Interviewer: This site on a lectin from Massilia sp. Root418 mixes greasy side chains, charges and exposed backbone. How does a nanobody cover the first without stranding the rest?

The target is MPLDRVNAAIGGGMREVPAELRPSPDCYIVSTESTPSVSYMFVAGVLKRIDVRQAGIRSDHGIAVGDPVAKVWRAYGRSVRAETDAYDPREQYLTVPSRDGRFGIRYETANGKIKSYYGGAWEQVQYTEGCL

The starting nanobody is QVQLQESGGGLVQAGGSLRLSCAASGYISSLRFTGWYRQAPGKEREFVAAITALGRTEYADSVKGRFTISRDNAKNTVYLQMNSLKPEDTAVYYCAAAEQPGGPDFYWGQGTQVTVSS

Designer: Everything here, structures and binding effects alike, is computed and has no experimental test behind it. Numbering runs sequentially along each chain rather than by an antibody scheme. Each trial is compared with the reference, the best design so far.

Interviewer: How does the CDR3 mutation Q100I bind compared with the start?

Designer: About equally, by prediction. Glutamine rests against the target's I29, while isoleucine only grazes I29 and R53, apparently too lightly to profit from being hydrophobic. The start remains the reference.

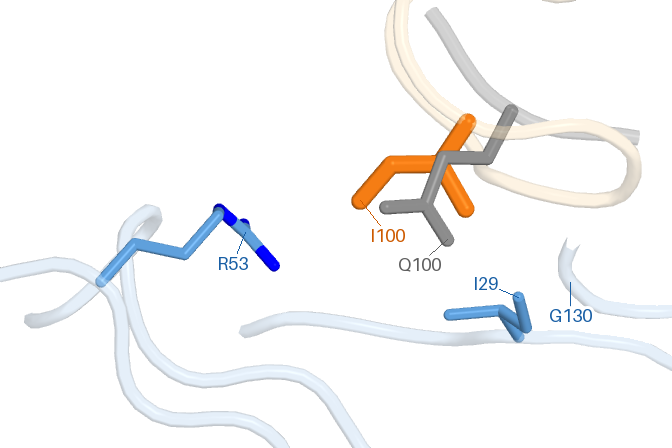
Q100I near target I29, R53 and G130, with the old side chain gray, the new one orange and target residues blue. Dashes in these pictures mark polar contacts in a single prediction; the text goes by what most predictions agree on, which may be fewer bonds.

Interviewer: Does Q100I with G102D, also in CDR3, weaken the interaction?

Designer: No, the modelled interaction tightens, and both are kept. I100 now meets target R53. Position 102 trades a backbone hydrogen bond to target I29 for side-chain contact. The binder's framework F47 gains a backbone bond to target E20, though its P101 loses one to C131. Since Q100I alone is neutral, G102D probably matters, perhaps by reseating the loop.

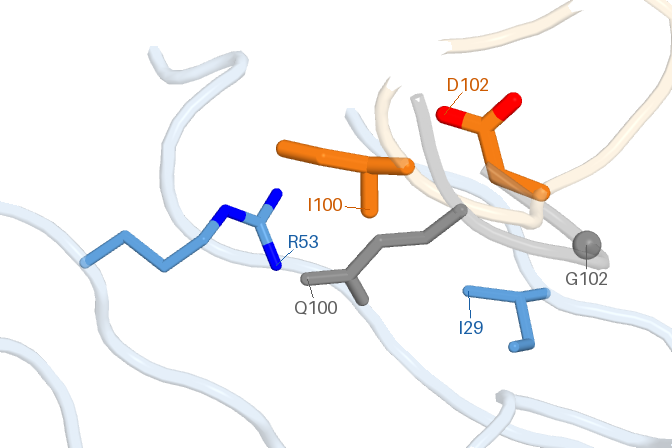
G102D and Q100I near target I29 and R53, with the old binder laid onto the new pose.

Interviewer: Is L54K in CDR2, with D102Y, likely to gain or lose affinity?

Designer: It is predicted to lose, so both are dropped. Lysine keeps leucine's contacts with target Y87 and E129 and bonds to A86's backbone. Tyrosine spreads beyond I29 to P23, S24, G130 and C131. But the binder's F33, T52 and E58 all lose target L132, which may outweigh those gains.

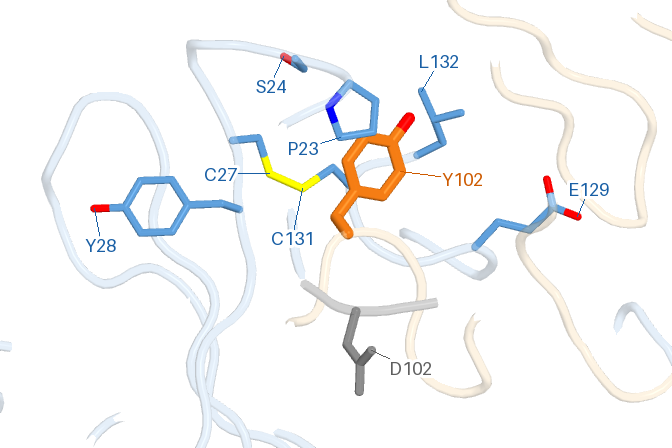
D102Y with target P23, S24, C131 and L132.

Interviewer: How do L54P and the CDR3 mutation G103Y affect the binder?

Designer: It probably falls far below the reference. L54 lies against target A86 and Y87 and makes a backbone bond to E129, while G103 just brushes I29. The variant has no reliable placement. Proline lacks a backbone NH and tyrosine needs room, so either could be responsible.

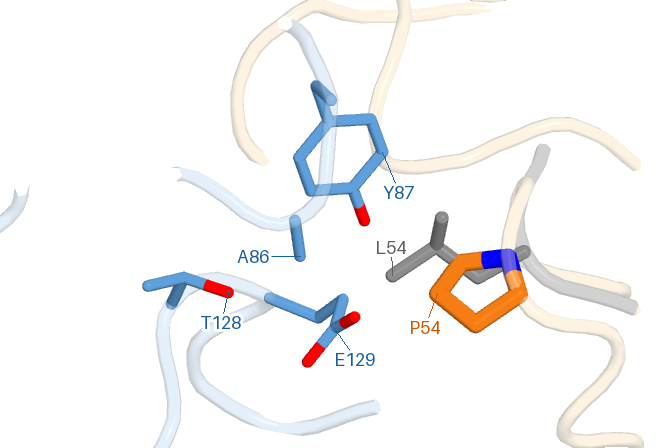
L54P beside target A86, Y87 and E129.

Interviewer: Would T52P in CDR2 strengthen the grip?

Designer: No, the predicted grip is much weaker. Threonine hydrogen-bonds to target E129 and touches L132. The proline variant has no trustworthy pose, plausibly because it removes the hydroxyl and constrains the backbone.

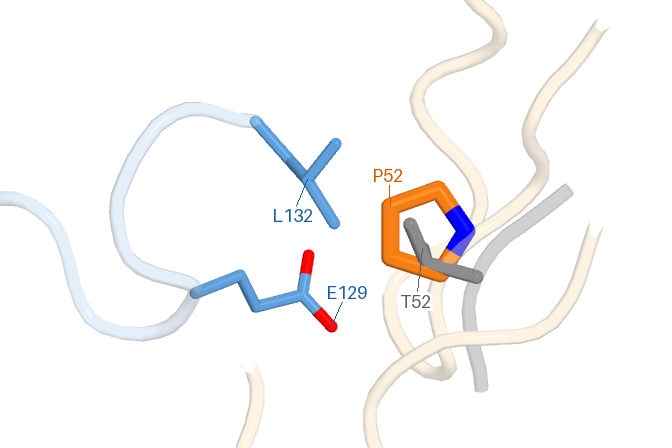
T52P beside target E129 and L132.

Interviewer: How does a variant with R56L in CDR2 and G103N bind?

Designer: Far more weakly, the prediction says, with no dependable pose. R56 donates a hydrogen bond to the backbone of target L132, which leucine's side chain cannot do. Losing glycine's flexibility near I29 could also hurt.

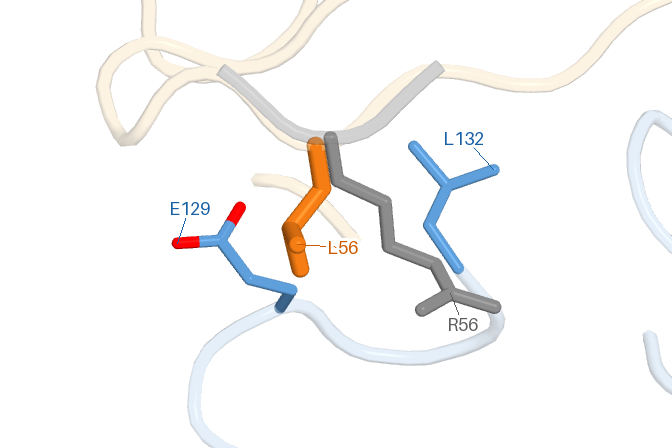
R56L near target E129 and L132.

Interviewer: Does E58I, at the edge of CDR2, weaken the interaction when paired with D102F?

Designer: Yes, severely, by prediction. E58 touches target L132 and D102 touches I29, so hydrophobic replacements look sensible. Yet the variant finds no convincing placement, and the contacts don't say why.

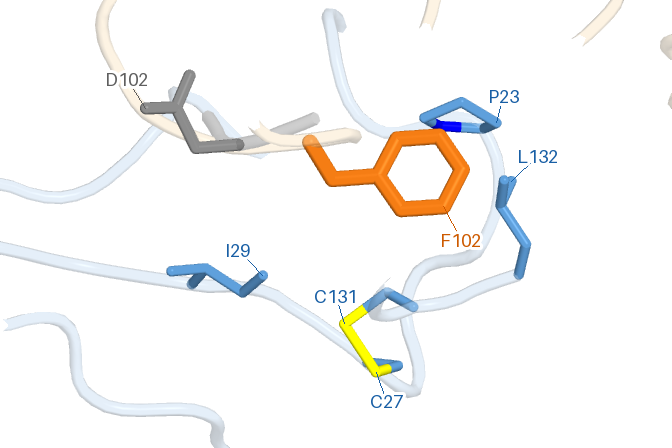
D102F among target P23, I29, C131 and L132.

Interviewer: Would I100R with D102W gain or lose affinity?

Designer: A large loss is expected, and the pose is unresolved. Arginine brings positive charge to the spot where I100 meets target R53, and tryptophan adds bulk beside I29. Repulsion and crowding are both possible.

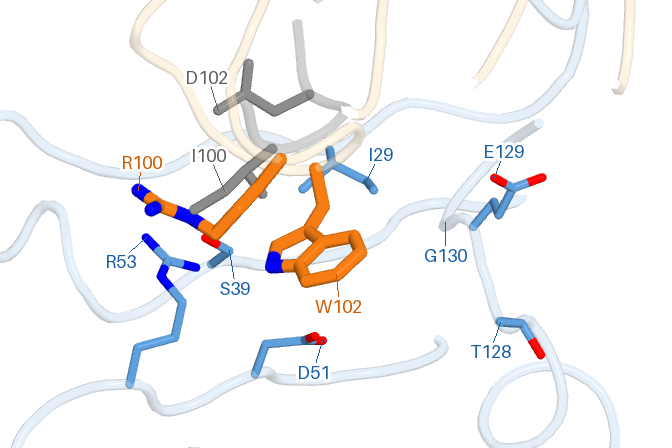
D102W and I100R near target I29, D51, R53 and E129.

Interviewer: How does F33N in CDR1 affect things?

Designer: It probably underperforms the reference badly. The phenyl ring spans target P23 and L132. Small, polar asparagine presumably cannot cover that nonpolar surface, and no credible pose emerges.

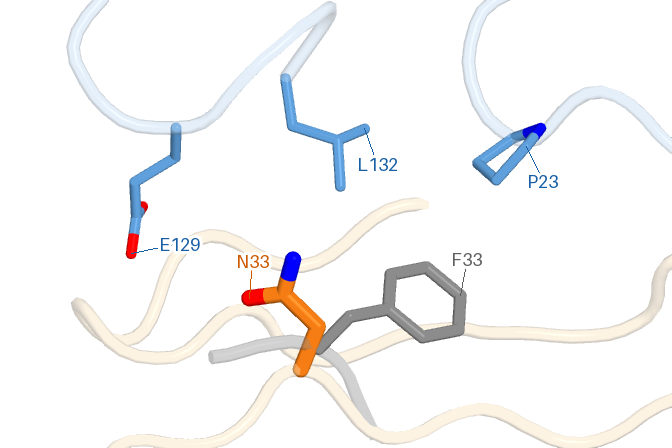
F33N near target P23, E129 and L132, with the variant laid onto the earlier design's pose.

Interviewer: Would R56K with D102E strengthen the grip?

Designer: No, predicted binding stays roughly level, and the reference stands. Lysine preserves the bond to target L132's backbone and adds contact there, while position 102 shifts from I29 to C131. Both keep their charge, which may explain the tolerance.

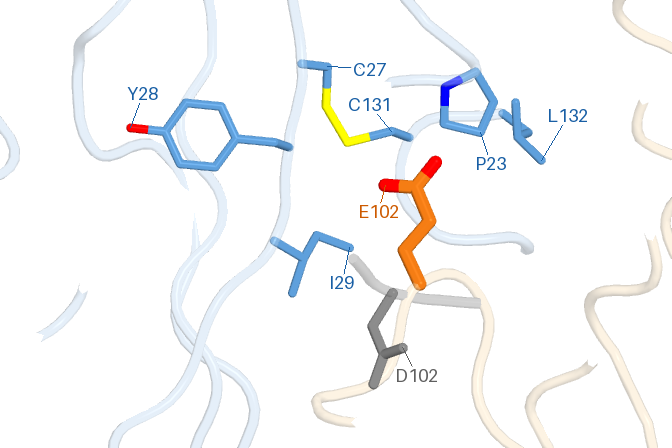
D102E near target I29, C131 and L132.

Interviewer: How does the E58R variant bind?

Designer: More tightly in the model, and it becomes the reference. Glutamate merely touches target L132. Arginine keeps that contact, reaches P23, and hydrogen-bonds to S24 and L132's backbone, while the binder's D102 picks up G130. A long hydrogen-bond donor seems to suit these loops.

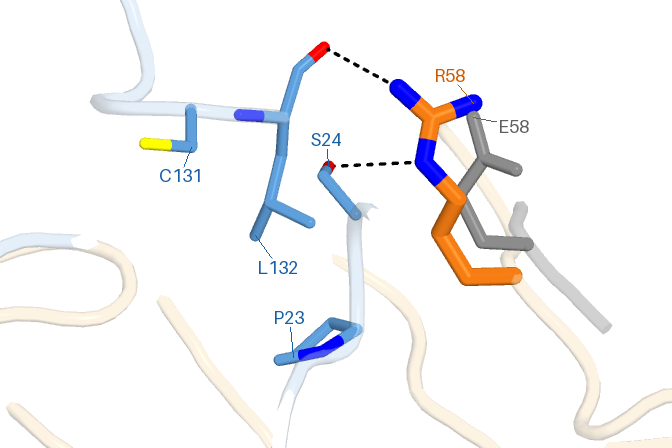
E58R with target P23, S24, C131 and L132.

Interviewer: Do R32K and F33Y, both in CDR1, weaken the interaction?

Designer: Yes, the predicted weakening is large. Lysine, like arginine, touches target Y87 and sits near the like-charged K115, and tyrosine still covers P23 and L132. The binder's D105 even gains a salt bridge to target R15. The contacts don't explain the loss.

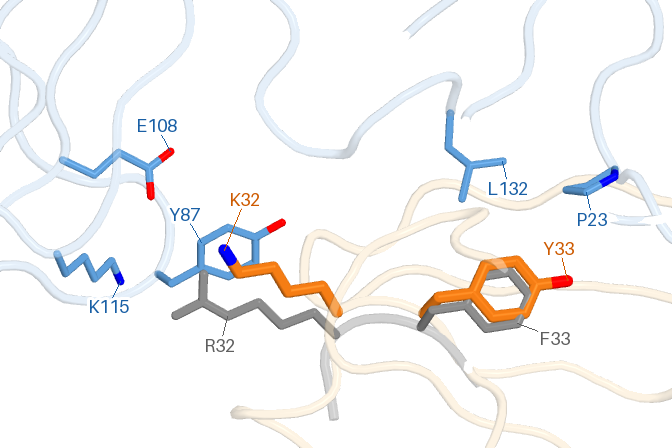
R32K and F33Y near target P23, Y87, K115 and L132.

Interviewer: Is F33Y with D105T in CDR3 likely to gain or lose?

Designer: It is expected to lose affinity. Position 105 has no lasting contact before or after, and the ring at 33 keeps its partners. However, the binder's framework Y37 loses its bond to target L21's backbone, and D102 leaves G130, suggesting a small shift in seating.

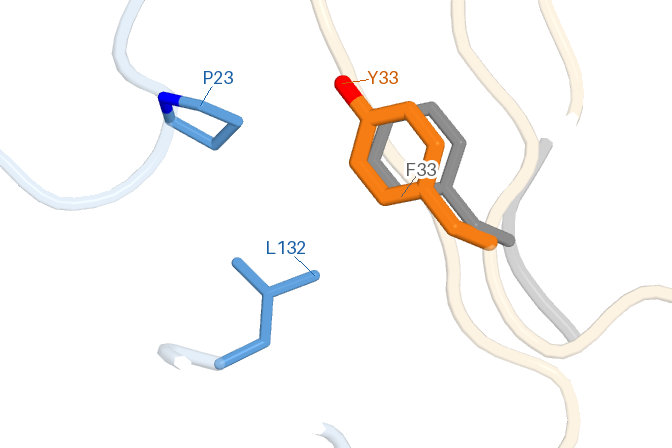
F33Y beside target P23 and L132.

Interviewer: How do A53K and L54R in CDR2 affect the binder?

Designer: It probably does far worse than the reference, with no settled pose. Both original residues lie against target Y87. Long, charged replacements may fit that ring poorly, despite the acidic E129 nearby.

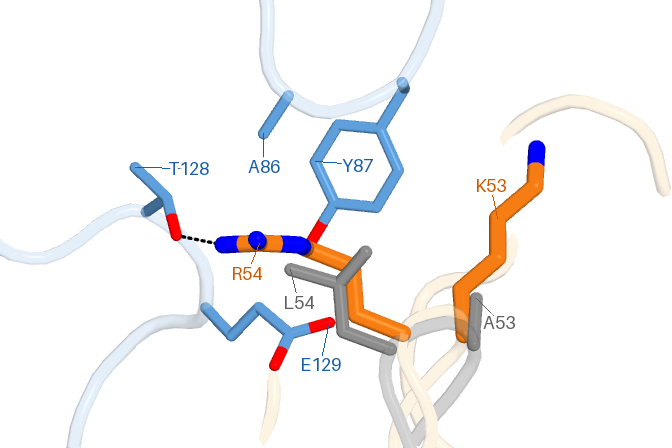
L54R and A53K near target A86, Y87 and E129.

Interviewer: Would D102L and P104V in CDR3 strengthen the grip?

Designer: Yes, predicted binding strengthens, and both join the reference. D102, by now touching target G130 through L132 and bonded to C131's backbone, gives way to a leucine against I29. Proline hardly reaches target S31, whereas valine contacts I29 and V30. Covering this hydrophobic strand plausibly repays the lost bond, though the two mutations cannot be credited separately.

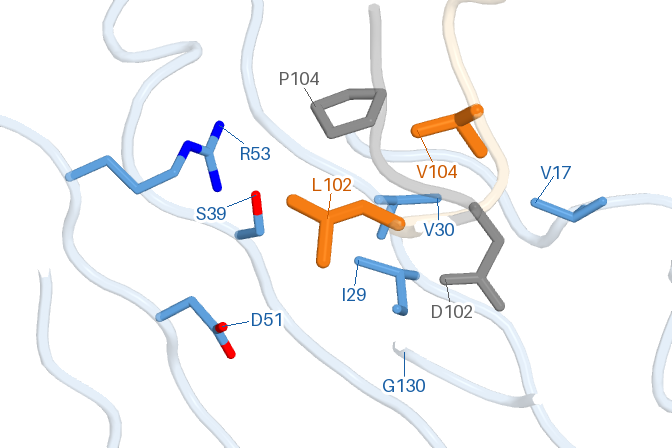
D102L and P104V near target V17, I29, V30 and G130.

Interviewer: How does F33Y alone bind against this reference?

Designer: More weakly, by prediction, so phenylalanine stays. Tyrosine still touches target P23 and L132, but the binder's R58 loses its bond to S24. The added hydroxyl may disturb this corner, which would fit both earlier F33Y variants.

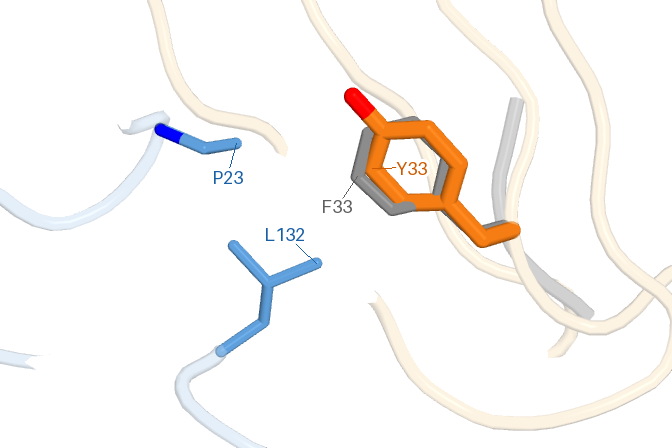
F33Y with target P23 and L132.

Interviewer: Which design comes out best?

Designer: The one carrying E58R, Q100I, D102L and P104V. Its predicted binding is far better than the start's, though the modelled interface is only moderately certain.

Its sequence is QVQLQESGGGLVQAGGSLRLSCAASGYISSLRFTGWYRQAPGKEREFVAAITALGRTRYADSVKGRFTISRDNAKNTVYLQMNSLKPEDTAVYYCAAAEIPLGVDFYWGQGTQVTVSS

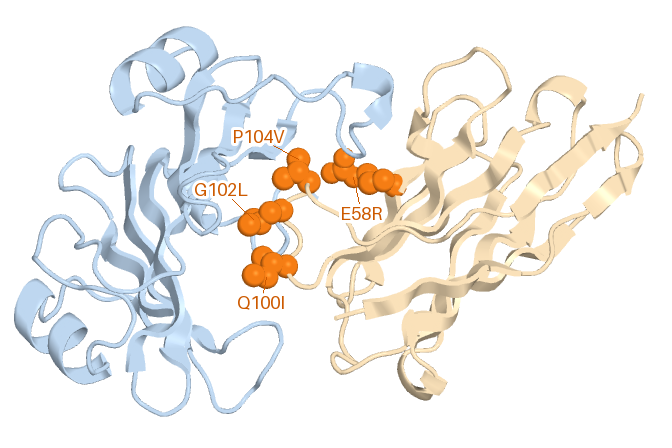
The final complex, with the target pale blue, the binder pale orange and side chains that differ from the start as orange spheres.

Interviewer: What does this target want from a binder?

Designer: The predictions favor phenylalanine at binder position 33 over target P23 and L132, threonine at 52 bonding to E129, and arginine at 58 reaching S24. They favor aliphatic side chains at 102 and 104 together on I29 and V30. The best design also keeps A53 and L54 against Y87, a positive donor at 56, glycine at 103, and framework Y37, R45 and F47 around the target's helical L21.

They disfavor asparagine or tyrosine at 33 and proline at 52. Aromatics at 102, charge or proline at 54, and replacements for G103 also fare poorly, but appear only in paired mutations, so those warnings are less certain.